The target was recombination protein RecR from Bacterioplanes sanyensis.

Target sequence: MSKTSALSQLRQQLQRLPGVGENAAARWAQWLLVNRQGQALAEALKLALSLEPCSQCQRLAVGDDCPACADVADAVRVAVVVNEDQADRLLASGYPGYCFICHGRLSPTSGVGPAELGLAKLQQGPWQRVDAFFGDDVEDKATVLFLRQCFKGQAEVYHVTEEDGWRN

Starting minibinder sequence: MSEKKRMRKLILLIFIPWLAFWIYGDEGIAKNFDEKMEEFENGDPEKAVQEMYDEAPEELQELVDEYEDRLEEEFR

In silico complex, binder last:
């Protein structure tokens, strides 16, 4: 059995990571295999992959209890954000509603549509106010336009370009 | 038409029908894609894109105008 085949597969998979080139993938693969230093990483990855995203906010790998979705002060208000870091900062600043994490923006040329962002789940919520935390790029504006059409007649959609703009 | 300009127009020909479908559910614009792609490849690329643009709702047209400006800078 060829160990070089397993190493080659590991290198190939690591190279698929964003920003990881051929040389970095080779160095990481070697580090992970020497003295089984990668065992804890492999176990952590397997655990994370076994846990579903939160069905309400889409935070990754949270399992049964999403701490960010407990005891929100305004149950009909939702912040729509691009990534978990943004959600964390917003909640830490005292945002009173839920955070919904899209993990991206609409992009026809990249093949990222509403399904990839999980927007069907968002539509099913009881929202009366949607704070859409997107910038001013075309993809950002396309995502906000989709949300406005999505919630027409149901909720007010605010395009919030600054992190503290939700207080207005 | 220069190759850079042709690429910008091709990107718009992809951009418009997908956003129209996603945002407004306008399958008519998306169904025209094969016809417009044939016009793009075998006829007049600018005409193909202009016709797709003209069929789009005004809010999408505004967004496309902005995207075209970005593409002009990227493909200068």
């Amino acid at each position: 059995m060829s160990k070089t085949s397993a190493l080659s597969q590991l290198r190939q998979q690591l190279q698929r990571l964003p920003g990881v080139g051929e040389n970095a993938a080779a160095r990481w693969a070697q580090w992970l295999l020497v003295n089984r230093q990668g065992q804890a990483l492999a176990e952590a990855l397997k655990l994370a992959l076994s846990l579903e995203p939160c069905s309400q906010c889409q935070r990754l790998a949270v399992g049964d209890d999403c701490p960010a979705c407990a005891d929100v002060a305004d149950a009909v208000r939702v912040a729509v954000v691009v990534n978990e870091d943004q959600a964390d900062r917003l909640l830490a600043s005292g945002y009173p509603g839920y955070c919904f994490i899209c993990h991206g923006r609409l992009s026809p040329t990249s093949g990222v549509g509403p399904a990839e962002l999980g927007l069907a789940k968002l539509q099913q919520g009881p929202w009366q106010r949607v704070d859409a935390f997107f910038g001013d790029d075309v993809e950002d504006k396309a995502t906000v336009l989709f949300l406005r059409q999505c919630f027409k007649g149901q909720a007010e959609v605010y395009h919030v370009t600054e992190e503290d703009g939700w207080r207005n | 038409m220069s190759e850079k300009k042709r690429m910008r127009k091709l990107i718009l020909l992809i951009f418009i029908p997908w956003l129209a479908f996603w945002i407004y559910g306008d399958e008519g614009i998306a169904k025209n894609f094969d016809e417009k792609m044939e016009e793009f490849e075998n006829g007049d690329p600018e005409k193909a894109v202009q016709e797709m643009y003209d069929e789009a709702p005004e809010e999408l047209q505004e967004l496309v105008d902005e995207y075209e400006d970005r593409l002009e800078e990227e493909f200068r």

All structures and changes in binding described here came from computation, and none was measured.

## Step 1: W22L

The first swap was W22L, in the binder's helix 1. The tryptophan lay against the target's L106, S107, P108, V112, G113 and P114, a mostly loop-like stretch.

Predicted binding was far weaker, and the variant could not be placed reliably on the target. Leucine is hydrophobic too, but it probably lacked the reach to cover a surface that suited a broad, flat indole ring.

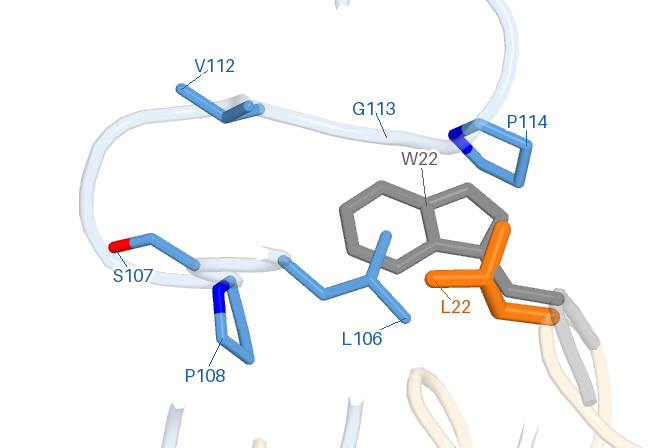
W22L beside target L106, S107, P108 and V112 to P114, with the old side chain in gray, the new one in orange and target residues in blue. Throughout, dashed lines are the polar contacts of just the one model drawn; only those that persist from model to model count as bonds in the text.

## Step 2: I14Q and R70E

This step paired I14Q in helix 1 with R70E in helix 4. I14 only grazed the target's P108, while R70 formed a salt bridge with the target's E139.

Predicted binding was essentially unchanged, so the starting design remained the incumbent. Q14 brushed P108 and T109, and E70 gave up the salt bridge and rested against the target's V138. The bridge appeared dispensable here, though the two swaps could have offset each other.

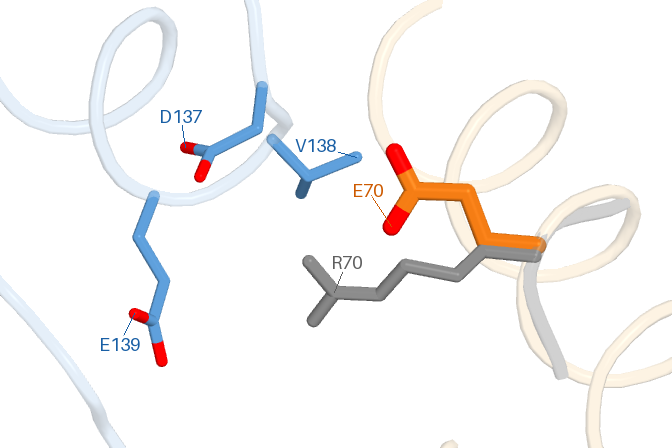
R70E with target D137, V138 and E139.

## Step 3: Y24N

Y24N replaced a helix 1 tyrosine that leaned on the target's Q149.

The calculation strongly disfavored it and produced no trustworthy complex. Asparagine is much shorter and a poorer helix former, so it may have lost the contact with Q149 or unsettled this end of the helix.

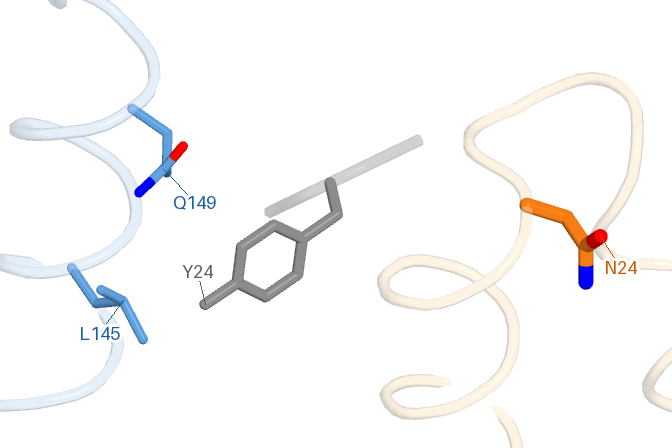
Y24N laid onto the earlier design's pose, with target L145 and Q149.

## Step 4: E59V

In helix 4, E59 lay against the target's L145. The swap E59V put a small hydrophobic side chain there.

The variant badly underperformed in silico, with no dependable binding mode. Valine might seem a natural partner for leucine, but glutamate can also make nonpolar contact through its carbon stem. The shorter, branched valine perhaps fell short of L145 or suited the helix less well.

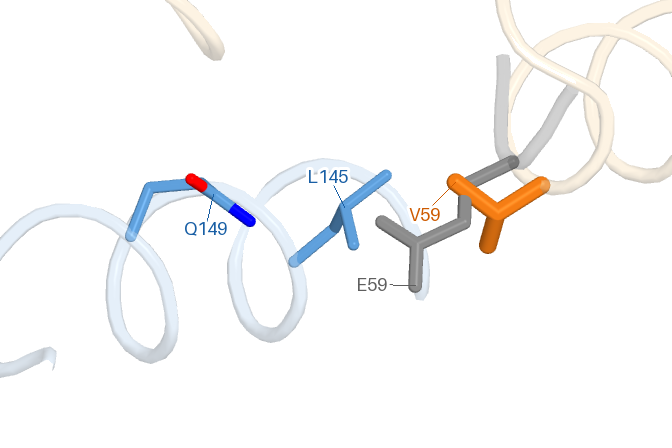
E59V with target L145 and Q149.

## Step 5: L63W

L63W enlarged a helix 4 residue that nestled among the target's V138, K141 and A142.

The swap was predicted to diminish binding sharply, and the binder's position became uncertain. A likely reason is that leucine already filled the space between the helices, leaving too little room for tryptophan.

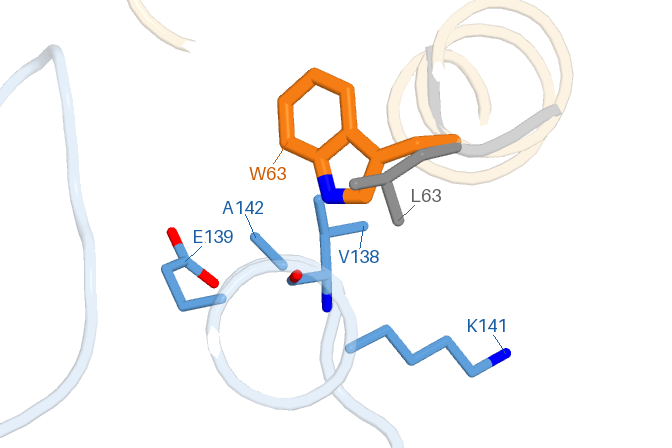
L63W laid onto the earlier design's pose, with target V138, E139, K141 and A142.

## Step 6: I23E and R70Q

Next came I23E and R70Q together. I23, in helix 1, sat against the target's L145, F146 and Q149, and R70 paired with E139.

The pair was predicted to bind far worse, and no convincing pose emerged. Putting a charge against leucine and phenylalanine is usually costly, which made I23E the likelier cause, especially as step 2 had tolerated losing R70. Neither swap was tested alone, however.

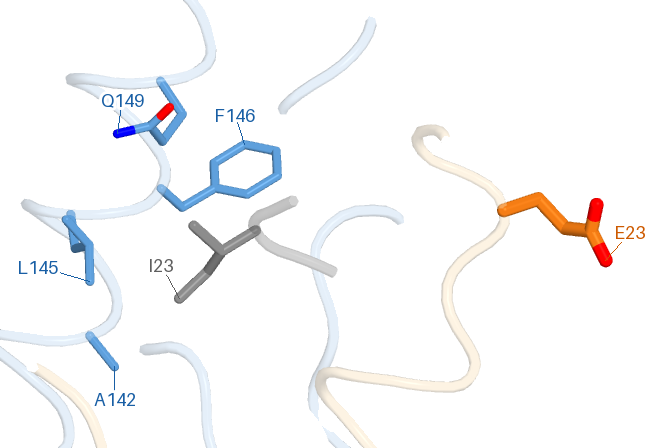
I23E laid onto the earlier design's pose, with target A142, L145, F146 and Q149.

## Step 7: L13F and E41L

This step combined L13F in helix 1 with E41L in helix 2. Neither original residue made lasting contact with the target.

The variant outperformed the incumbent in silico and took its place, carrying both swaps forward. F13 and L41 also stayed off the target, so contacts did not explain the gain. The added hydrophobic bulk may have steadied the binder's own fold, but neither swap could be credited individually.

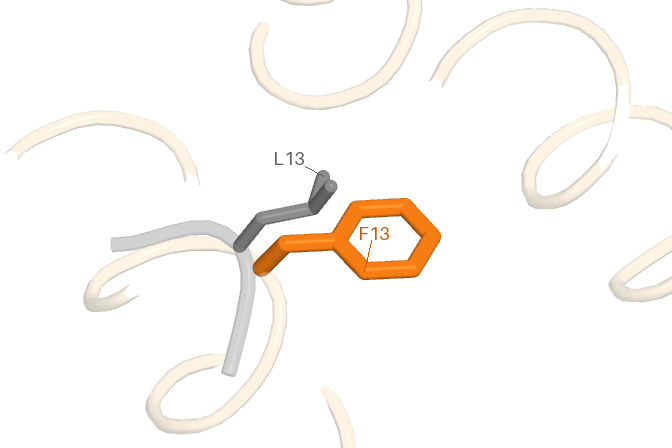
L13F, with no target residue close enough to be drawn.

## Step 8: L60I and R70E

Two helix 4 swaps followed, L60I and R70E. L60 skimmed the target's L145, and in the new incumbent R70 formed salt bridges with both D137 and E139.

Predicted binding was weaker. I60 still skimmed L145, while E70 lay against V138 and hydrogen-bonded to its backbone, but also brought a negative charge close to D137. That repulsion may have hurt. Yet R70E had been tolerated alongside I14Q in step 2, so the branched isoleucine or the changed background could also have been responsible.

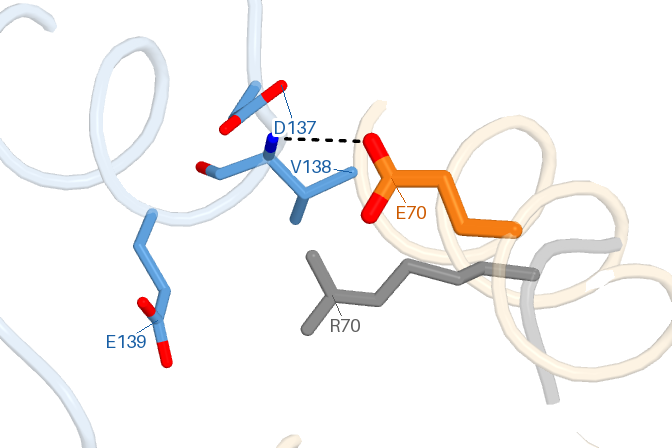
R70E with target D137, V138 and E139.

## Step 9: W22I and R70N

W22I and R70N altered both the tryptophan spanning the target's L106 to P114 stretch and the arginine bridging D137 and E139.

The calculation heavily disfavored the combination. I22 kept L106 and P114 and reached F146, but let go of S107, P108, V112 and G113. N70 merely grazed V138. Elsewhere, the binder's W18 picked up S107, while F15 lost V138 and L19 lost P108. Helix 1 seemed to have shifted without its large ring, consistent with step 1, although R70N may have added to the cost.

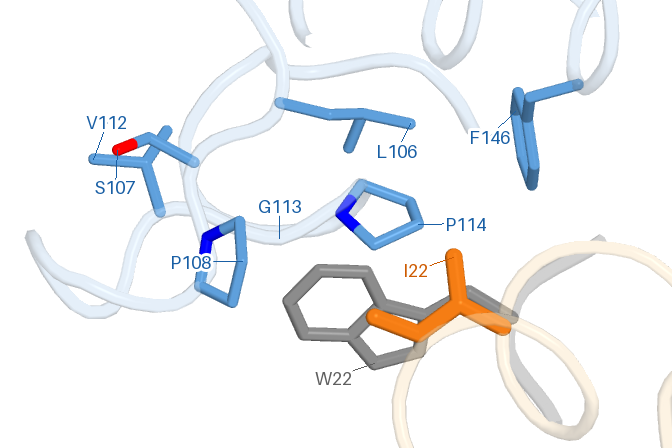
W22I with target L106 to P108, V112 to P114 and F146.

## Step 10: K47E

K47E reversed a charge in helix 3, at a position with no persistent target contact.

This variant was predicted to bind much worse. E47 made no such contact either, so the interface offered no explanation. The binder is already rich in acidic residues, and another may have disturbed its internal charge balance.

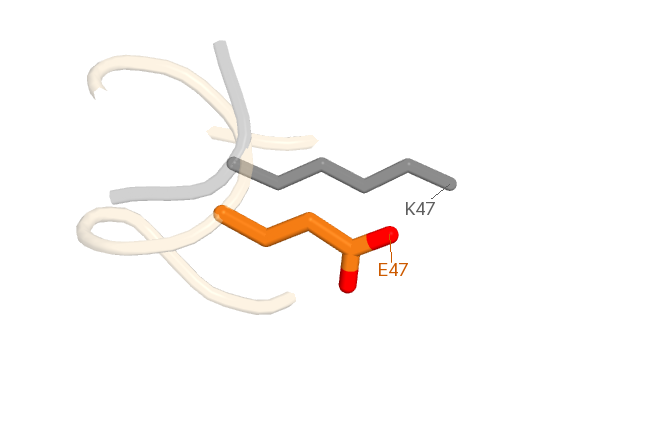
K47E, with no target residue near enough to show.

## Step 11: E59Q and R70I

E59Q and R70I each removed a charge from helix 4. E59 had rested on the target's L145, and R70 had paired with D137 and E139.

Predicted binding was much weaker. Q59 preserved the L145 contact, whereas I70 lost the salt bridges and hardly reached V138. Those bridges may have mattered, but step 2 had done without one. Since E59V had also fared poorly, the charge of E59 might have counted as well as its length. The pairing left the question open.

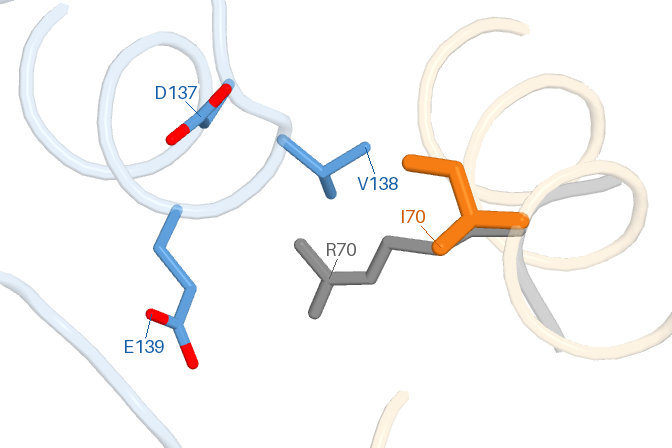
R70I with target D137, V138 and E139.

## Step 12: L63A

L63A trimmed the helix 4 leucine, which in this incumbent touched the target's K141 and A142.

The variant underperformed by a wide margin in silico and had no reliable docked arrangement. Alanine probably left a gap where tryptophan had caused crowding. Together, the two results suggested a site sized for a medium hydrophobic side chain.

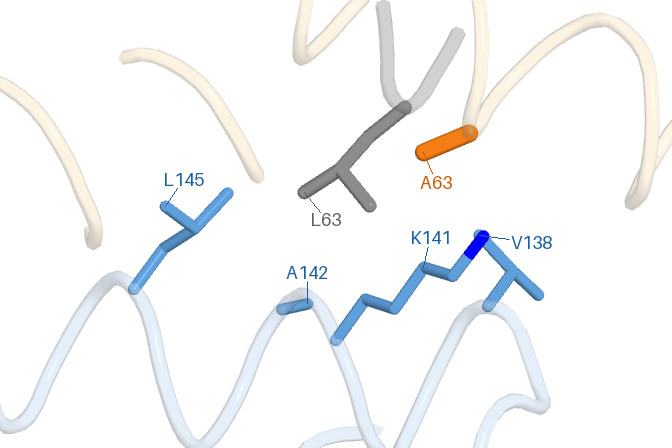
L63A with target V138, K141, A142 and L145.

## Step 13: E55Q

E55Q neutralized a helix 3 glutamate that had no regular contact with the target.

The calculation showed no real preference, and the swap was not kept. Q55 likewise stayed clear of the interface. Glutamine preserves glutamate's size and much of its polarity, which was presumably enough here.

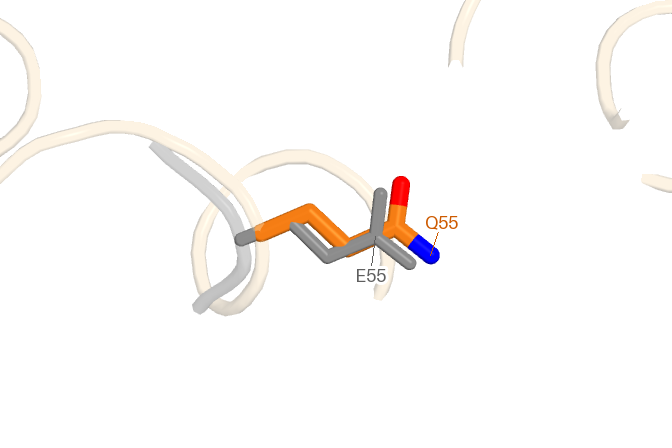
E55Q, with no target residue within drawing range.

## Step 14: W22F and Y24F

Two aromatic residues in helix 1 changed through W22F and Y24F. W22 covered the target's L106 to P114 stretch, and Y24 leaned on Q149.

The pair was predicted to diminish binding greatly. F22 held on to P114 alone, with the binder's W18 taking over V112 and G113. F24 kept Q149 and added L145. The shrunken footprint at position 22 suggested that even another aromatic ring could not stand in for tryptophan, though losing the tyrosine hydroxyl may also have contributed.

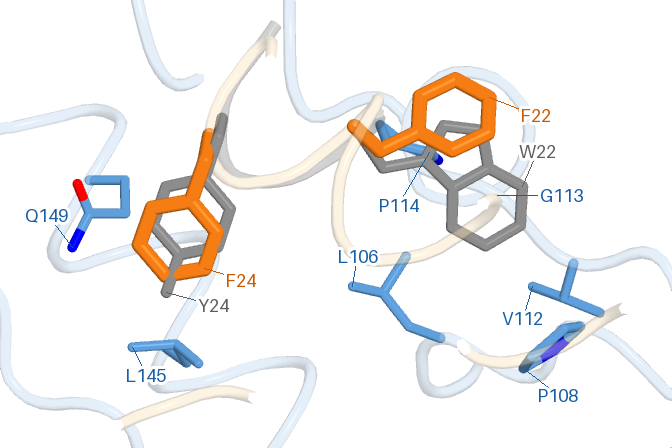
W22F and Y24F with target L106, P108, V112 to P114, L145 and Q149.

## Step 15: W18R

W18R replaced another helix 1 tryptophan, one turn from W22, which rested against the target's P108.

The swap was predicted to boost binding, and the variant became the incumbent. R18 maintained the contact with P108 and added a hydrogen bond to its backbone. Arginine likely suited this spot because its long stem can lie along a proline while its tip donates a hydrogen bond to an exposed carbonyl.

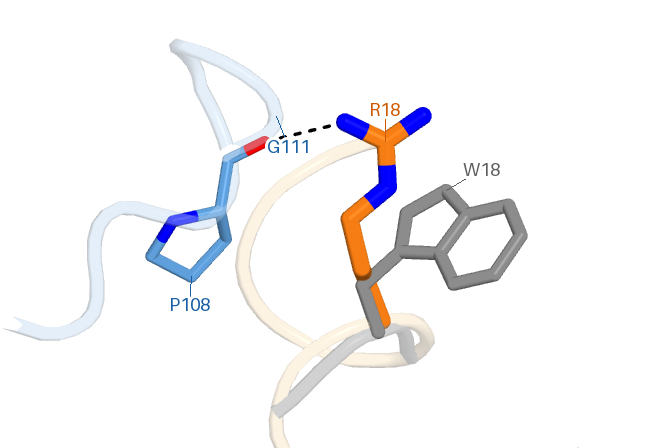
W18R with target P108 and G111.

## Step 16: W22L

W22L was tried again, now with R18 nearby. W22 still touched the target's L106, S107, P108, V112, G113 and P114.

Predicted binding was far weaker. L22 reached only P108, and the binder's R18 lost both its hydrogen bond and its contact with that proline. F15 also parted from V138, although I23 gained A142. The tryptophan apparently helped position its neighbors as well as making contacts of its own.

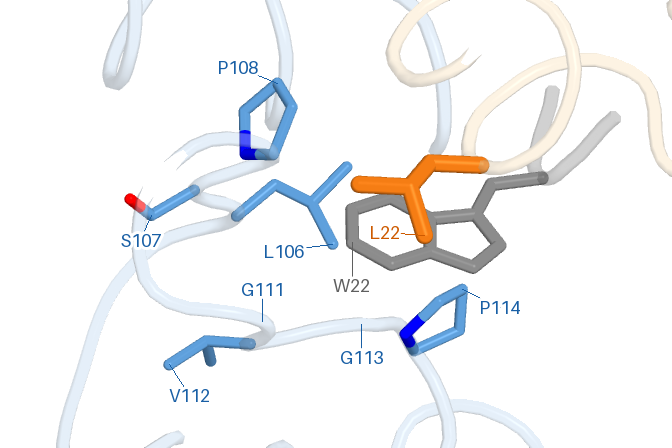
W22L with target L106 to P108 and G111 to P114.

## Step 17: E68N

E68N changed a helix 4 glutamate that did not consistently touch the target.

The variant performed on a par with the incumbent in silico and was not adopted. N68 stayed out of the interface too, and the position seemed able to accept a shorter, neutral side chain.

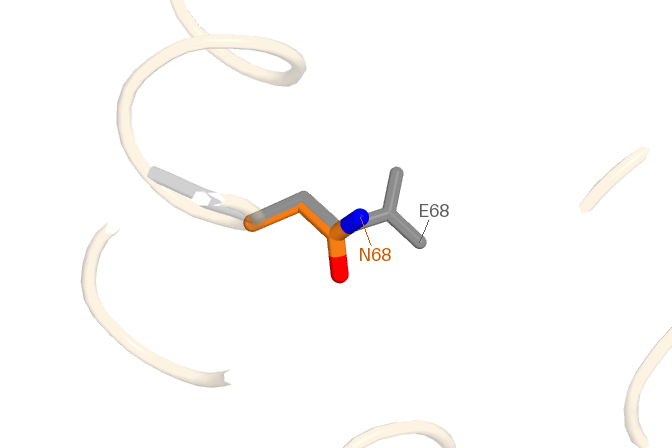
E68N, with no target residue close enough to appear.

## Step 18: I11K

I11K introduced a positive charge in helix 1, where isoleucine made glancing contact with the target's T109.

Predicted binding held about level, and the incumbent stayed. K11 brushed T109 just as lightly, while the binder's I14 gained contact with T109 and E66 lost contact with V138. This position probably lay too near the rim for its chemistry to matter much.

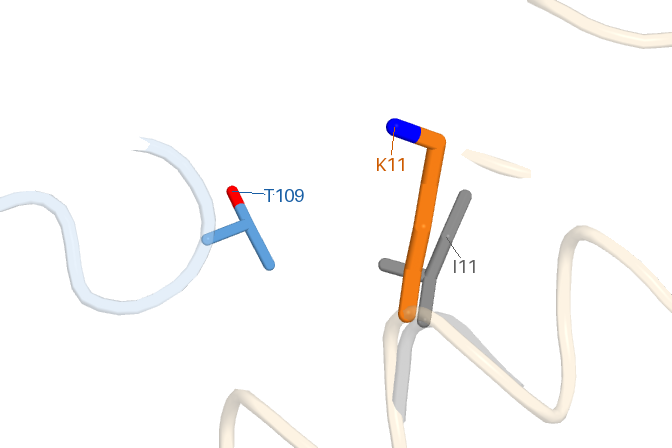
I11K with target T109.

## What the predictions favor

The best design carried L13F, E41L and W18R. It was predicted to bind far better than the starting design, and its interface was modelled with confidence.

Final sequence: MSEKKRMRKLILFIFIPRLAFWIYGDEGIAKNFDEKMEEFLNGDPEKAVQEMYDEAPEELQELVDEYEDRLEEEFR

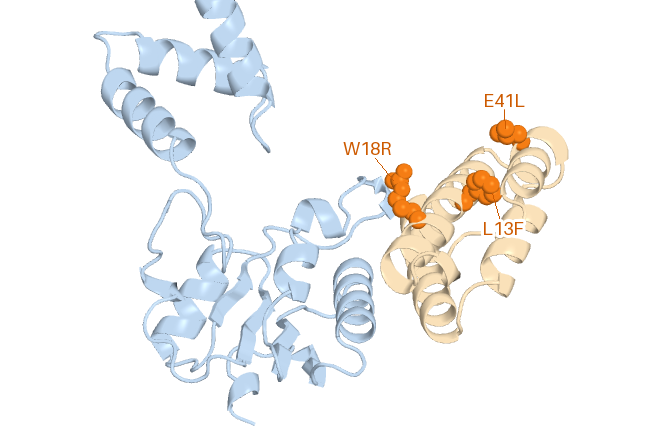
The final complex, with the target in pale blue, the binder in pale orange and side chains that differ from the start as orange spheres.

The predictions favor a binder whose helix 1 lays a tryptophan at position 22 across the target's L106 to P114 stretch. Every variant with a smaller residue there fared far worse. Beside it, arginine at 18 is preferred to tryptophan, probably for its hydrogen bond to the P108 backbone. Hydrophobic F15 and L19 link P108 to V138 and A142, though neither was varied. I23 covers L145, F146 and Q149 and appears best kept nonpolar, while Y24 against Q149 is favored over a small polar residue.

On helix 4, the calculations favor a medium hydrophobic residue at 63, against the target's K141 and A142, and glutamate at 59, against L145. The binder's E66 pairs with K141 and Y67 rests on V138, both untested. Arginine at 70 complements the acidic D137 and E139, but its own contribution was never isolated.

The changes to avoid are shrinking W22 or Y24, making L63 much larger or smaller, putting valine at 59 and, probably, placing a charge at 23. Positions 11, 55 and 68 tolerated the swaps tried. Other residues off the interface still mattered, since the predictions favor F13 and L41 together and strongly disfavor glutamate in place of K47.